# Substitutions in a minibinder against a BsuPI domain protein

The target was the intracellular proteinase inhibitor BsuPI domain-containing protein from Candidatus Uhrbacteria.

Target sequence, possibly one domain of the protein: MHKTIGIAATLGMLVLMGAGCTTGNTVSADITVPPTVEEGADFPILVRVTNNYAEAKNLKSIKFDSDIFKGLYMNDSVPEEDDWNSAADGSYTSFYDQLVVSPGSSRDVTLNMNALWEGDYLGNMEICFEGVEPCLLETTSVRVTAAQ

Starting 63-residue binder: QILSERSKKSLEKLERVFRKEAEEKKEKGKKVSERFIQQLEFLAKDQGYQEEFKEFLKEYLKQ

Predicted structure:
Amino acid sequence: MHKTIGIAATLGMLVLMGAGCTTGNTVSADITVPPTVEEGADFPILVRVTNNYAEAKNLKSIKFDSDIFKGLYMNDSVPEEDDWNSAADGSYTSFYDQLVVSPGSSRDVTLNMNALWEGDYLGNMEICFEGVEPCLLETTSVRVTAAQ
Amino acid sequence: QILSERSKKSLEKLERVFRKEAEEKKEKGKKVSERFIQQLEFLAKDQGYQEEFKEFLKEYLKQ
Repeated sequence: MHKTIGIAATLGMLVLMGAGCTTGNTVSADITVPPTVEEGADFPILVRVTNNYAEAKNLKSIKFDSDIFKGLYMNDSVPEEDDWNSAADGSYTSFYDQLVVSPGSSRDVTLNMNALWEGDYLGNMEICFEGVEPCLLETTSVRVTAAQ
Repeated sequence: QILSERSKKSLEKLERVFRKEAEEKKEKGKKVSERFIQQLEFLAKDQGYQEEFKEFLKEYLKQ
């Protein structure tokens, strides 16, 4: 016990402060979507964001590029959008005020969608945190099949 | 206005989507949001019947 405790305490502090595992003070996002939905169906896109900083970070926005949004529409967002932008190029952005993600924690945003037209909708979603650059880019796809 | 059969069916679907939302909001004493209208107008533009959809909205909102 004596030799193990002394060695482990010293090495443990230095090893635990080892830069390799913590050099990525970062944010991340994981997008979950059904790979296939029927035309006319409602479906969720779950965006789980994670804050690996030691301080709180605010999720600012989630953007769909136009290639994703051209056959879908959004019923709502939970938490609710505080603002939005429907750009001339067909991209769509949800904005959030004070959507706080605690240090070391994750938070979910559910985008409740509807599949309007048959097709394959593949493109990027951009997820931005306030004061964190660059924004996250996540490729997302939904295949909409004809209704039976 | 002369639309292909495919475009006509697509427009009719978009009109049904709007009517459903508008009726649901009306039952709750609310208006259809500007966000929703703009989403549908963009979709109509992308599908090539933006003017037809704007005319539908104009006629619907007169009622």

All structures and binding effects described here were inferred by computation, not observed in experiments.

## Step 1. Position 14

The starting binder served as the template, the best design so far. The first substitution was L to V at position 14, in its first helix, where leucine grazed target L116 and W117. The variant was predicted to bind worse and was set aside. It could not be placed reliably on the target, but the shorter, β-branched valine may have suited the helix less well.

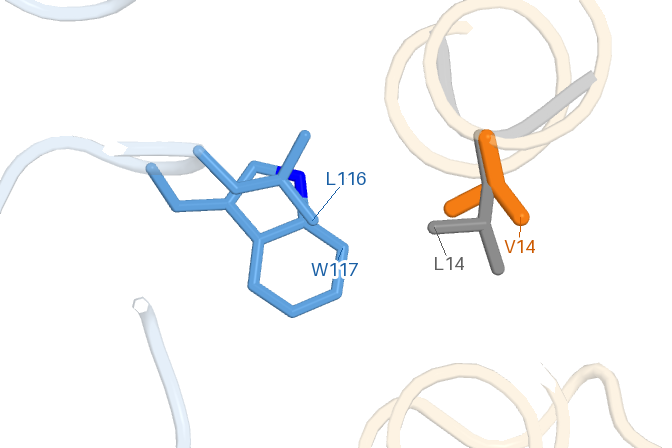
L to V at position 14, overlaid on the template's pose near L116 and W117, with the old side chain gray, the new one orange and target residues blue. In every panel, a dashed line is a polar contact in that particular model; some don't hold up in repeat predictions, and the text doesn't count them.

## Step 2. Position 13

The next substitution was K to I at position 13. The lysine formed a salt bridge with target E39, hydrogen-bonded to the L116 backbone and lay against L116 and W117. The calculation disfavored the change and left the binding mode uncertain. Isoleucine could supply neither the charge nor the side-chain hydrogen bond, which probably explained the loss.

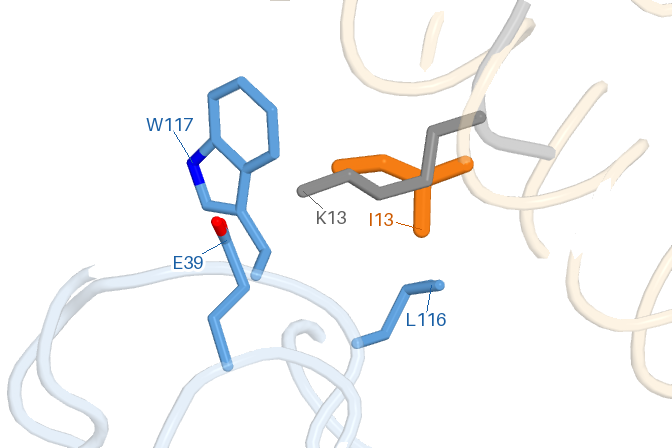
K to I at position 13, beside target E39, L116 and W117.

## Step 3. Positions 35 and 36

In the second helix, R to E at position 35 was combined with F to K at position 36. The arginine paired with target E81, rested on W84 and Y92, and hydrogen-bonded to Y92 and the backbone of M74 and N75. The phenylalanine touched target Y73. This variant was expected to be a weaker binder, and no dependable complex emerged. Repulsion from E81 and lost aromatic packing were both plausible causes.

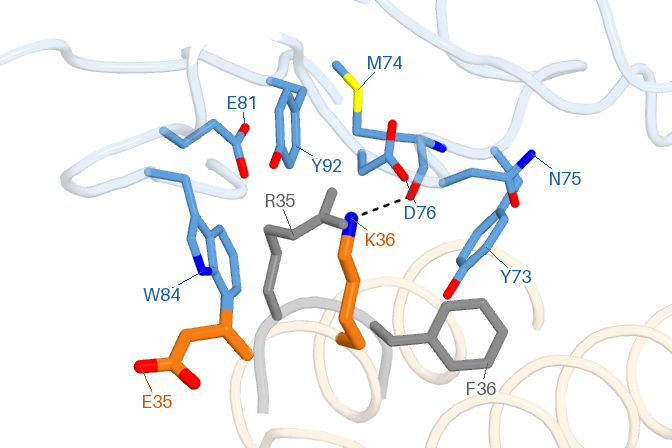
R to E at position 35 and F to K at position 36, near target Y73, E81, W84 and Y92.

## Step 4. Position 14

L to P at position 14 again replaced the leucine at the edge of target L116 and W117. The design was predicted to bind far worse, with no clear placement. Proline lacks the amide hydrogen needed within a helix and probably distorted this one.

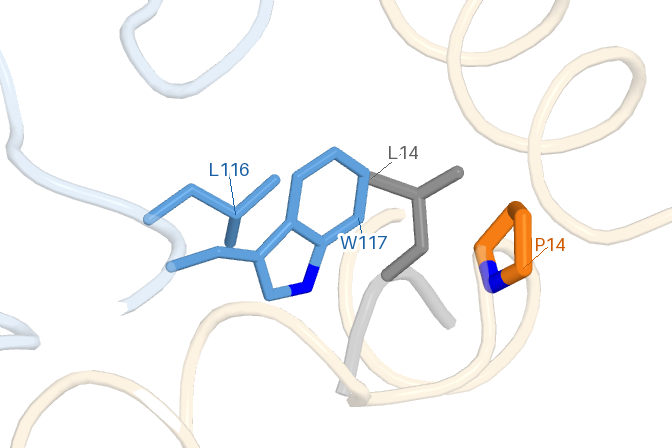
L to P at position 14, overlaid on the template's pose near target L116 and W117.

## Step 5. Positions 13 and 33

K to I at position 13 was paired with S to P at position 33. The lysine bridged to target E39, while the serine, in a loop, had no lasting target contact. The pair was disfavored by the calculation, and its pose was unresolved. Since the isoleucine had been unfavorable alone, it could have accounted for the result.

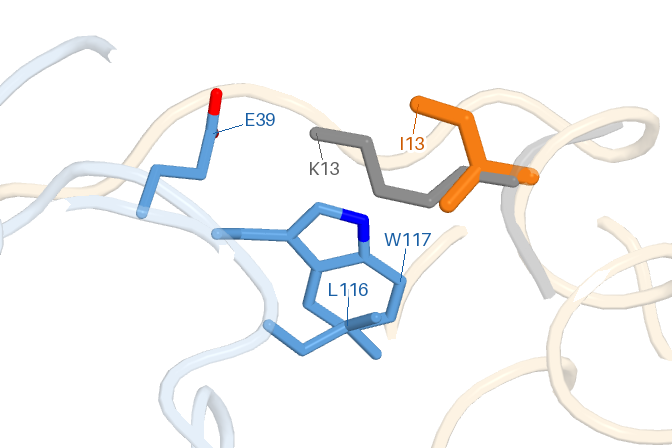
K to I at position 13, overlaid on the template's pose near target E39, L116 and W117.

## Step 6. Positions 14 and 43

L to M at position 14 accompanied L to F at position 43. The first leucine brushed target L116 and W117, and the second lay against K70 and W117. Predicted binding was about the same, so the template stayed. Both new side chains met W117. Binder S33 and Q39 gained hydrogen bonds while R35 lost its bond to target N75, and such changes may have offset one another.

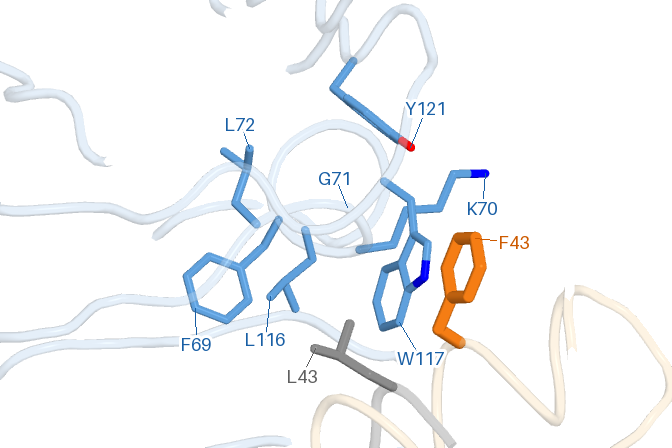
L to F at position 43, near target F69, K70, L116 and W117.

## Step 7. Position 35

R to Y at position 35 replaced the arginine that linked target E81, W84, Y92 and the nearby backbone. A much weaker binder was expected, and the modelled complex was unreliable. Aromatic neighbors were evidently not enough to accommodate tyrosine, which is rigid and cannot form the salt bridge.

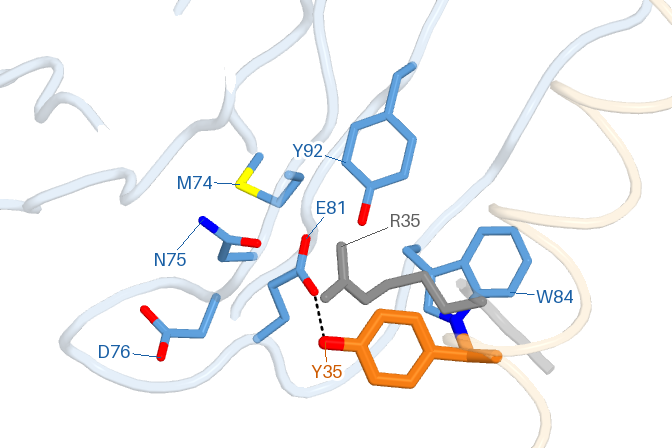
R to Y at position 35, among target M74, N75, E81, W84 and Y92.

## Step 8. Position 13

K to H at position 13 exchanged the lysine that contacted target E39, L116 and W117. This variant was predicted to bind more weakly and had no settled position on the target. Histidine is shorter and mostly neutral at physiological pH, so, like isoleucine, it was probably a poor partner for E39.

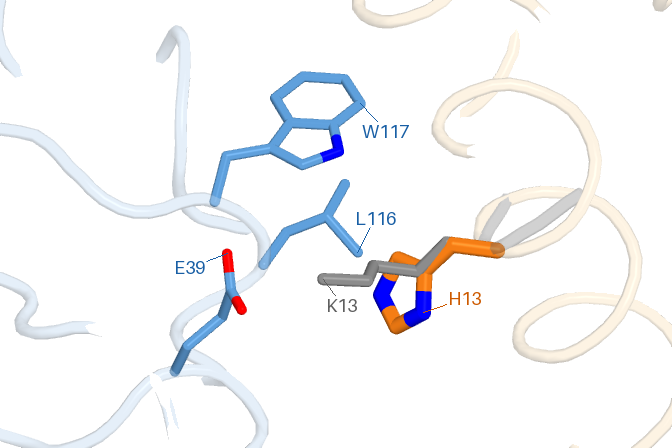
K to H at position 13, overlaid on the template's pose near target E39, L116 and W117.

## Step 9. Position 35

The substitution was R to K at position 35, where arginine paired with target E81 beside W84 and Y92. The calculation favored it, and the variant became the template. Lysine kept the salt bridge, the aromatic packing and the hydrogen bonds to M74 and Y92, giving up N75 but touching Y73. Binder S33 and Q39 also gained hydrogen bonds, to target Y73 and the K70 backbone. Unlike glutamate or tyrosine, lysine preserved the positive charge, and its slimmer tip may have fitted more easily.

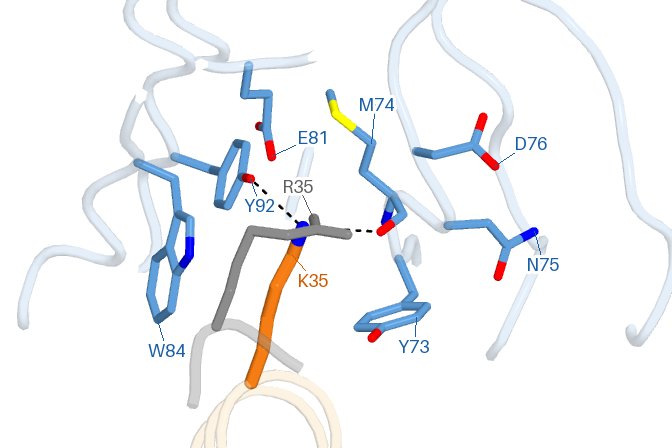
R to K at position 35, among target Y73, M74, E81, W84 and Y92.

## Step 10. Positions 17 and 23

V to A at position 17 came with E to D at position 23, both in the first helix. In this template the valine only skimmed target L116 and W117, and the glutamate had no persistent contact. The variant was predicted to bind worse and was dropped. Neither new residue engaged the target, and binder Q39 lost its bond to the target K70 backbone. Aspartate's lower helix propensity may have contributed, but the substitutions were not separated here.

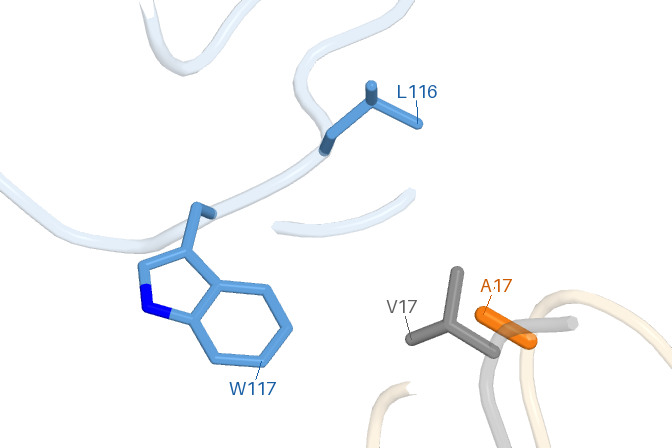
V to A at position 17, near target L116 and W117.

## Step 11. Position 43

L to K at position 43 replaced a leucine that now rested on target L116 and W117. The design was expected to be a stronger binder and became the template. Lysine retained those contacts, added Y73, and hydrogen-bonded to the backbone of F69 and L72. Its hydrocarbon stem apparently did the work of leucine while its amino group reached backbone carbonyls. The binder also shifted, bringing its L14 and V17 against target L116 and V17 against Y73, while its S33 and K35 lost contact with Y73.

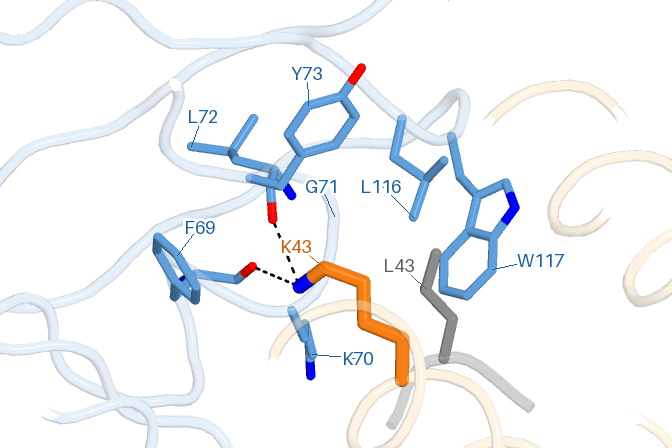
L to K at position 43, among target F69, L72, Y73, L116 and W117.

## Step 12. Positions 39 and 42

Q to W at position 39 was made with F to M at position 42. The glutamine fitted against target F69, M74 and Y92 and hydrogen-bonded to the M74 backbone. The phenylalanine covered target S86, A87 and A88. The calculation strongly disfavored the pair and gave no trustworthy pose. Tryptophan may have been too bulky, although losing the phenylalanine ring could also have mattered.

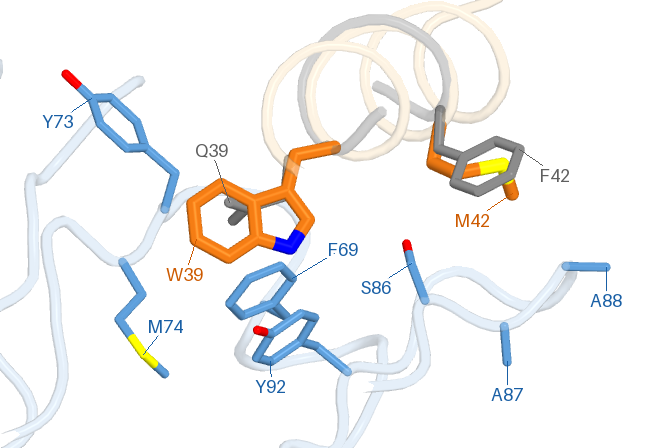
Q to W at position 39 and F to M at position 42, near target F69, M74, S86, A88 and Y92.

## Step 13. Positions 39 and 42

The same residues, with the same contacts, underwent Q to L at position 39 and F to N at position 42. This design was predicted to bind far more weakly. Leucine still touched target F69 and Y92 but lost the bond to M74, while asparagine traded broad packing for hydrogen bonding to S86. Either exchange could have been responsible.

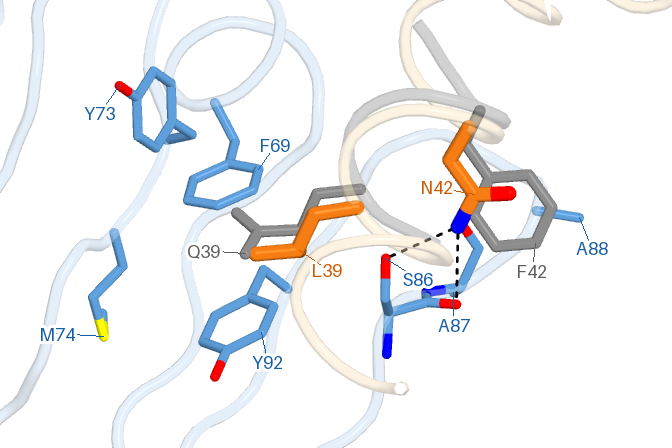
Q to L at position 39 and F to N at position 42, near target F69, M74, S86 and Y92.

## Step 14. Position 17

V to A at position 17 was now made alone, with the valine lying against target Y73 and L116. The variant was predicted to bind better and was carried forward. Alanine kept only Y73, but binder S10 gained packing and a backbone hydrogen bond with target W117, and binder K43 bonded to the K70 backbone. The smaller side chain may have let the helix settle closer. The contrast with step 10 could have reflected the shifted pose or the absence of the aspartate.

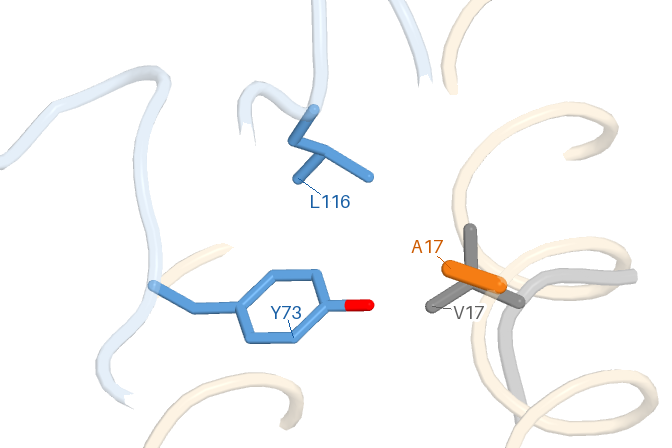
V to A at position 17, beside target Y73 and L116.

## Step 15. Positions 11 and 40

L to F at position 11 was combined with L to M at position 40. The former leucine made no consistent target contact, and the latter touched target Y73. Predicted to bind more tightly, this variant became the template. Methionine stayed on Y73, phenylalanine remained off the target, and binder S10 lost its packing against W117. These contacts did not explain the gain, and neither substitution could be credited alone.

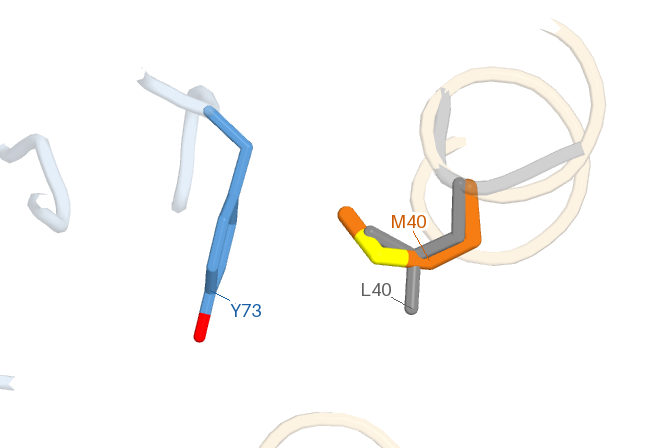
L to M at position 40, beside target Y73.

## Step 16. Position 42

F to W at position 42 enlarged the ring lying over target S86, A87 and A88. The calculation showed no clear preference, and the template was retained. Tryptophan reached target K70, A88, D89 and G90 and hydrogen-bonded to the A88 backbone. Binder K43, however, lost its contacts with target K70 and Y73, perhaps cancelling the benefit.

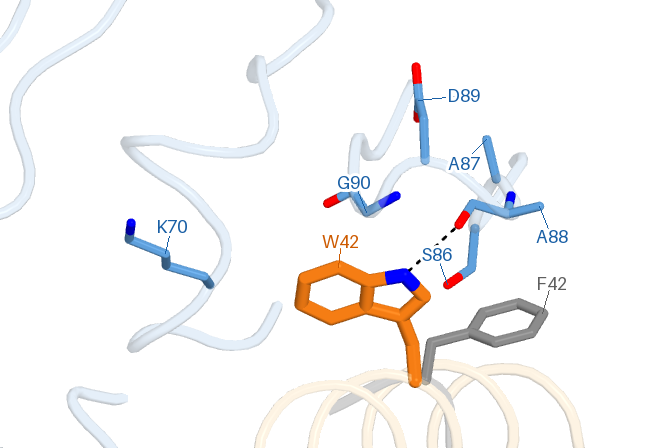
F to W at position 42, near target K70 and S86 through G90.

## What the predictions favored

The best design came from step 15 and was predicted to bind far better than the start, with a confidently modelled interface. It carried F11, A17, K35, M40 and K43.

Final binder: QILSERSKKSFEKLERAFRKEAEEKKEKGKKVSEKFIQQMEFKAKDQGYQEEFKEFLKEYLKQ

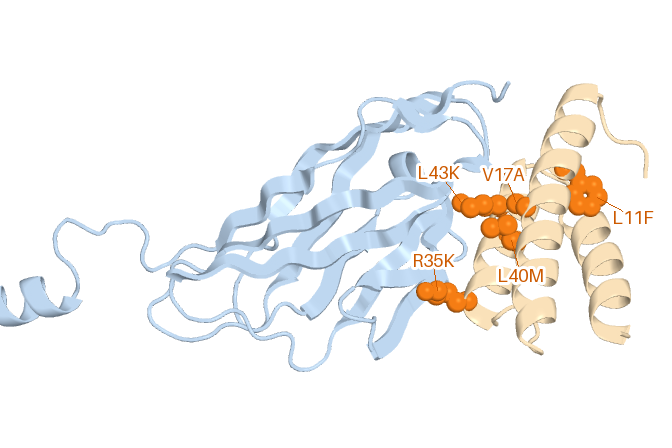
The final complex, with the target pale blue, the binder pale orange and side chains differing from the start as orange spheres.

The predictions favored lysine at three binder positions: 13, paired with target E39; 35, paired with E81 beside W84 and Y92; and 43, lying against Y73, L116 and W117 while bonding to the backbone of F69, K70 and L72. Each combined a nonpolar stem with a charged tip.

Around these, the preferred design kept Q39 bonded to the target M74 backbone and an aromatic ring at position 42 over target S86 to A88. Binder F36 and M40 covered target Y73, and L14 met L116 and W117. Alanine was favored at position 17 in the pose adopted with K43.

The calculations argued against removing the positive charge at binder position 13 or 35, placing valine or especially proline at position 14, and replacing Q39 and F42 together with the pairs tried.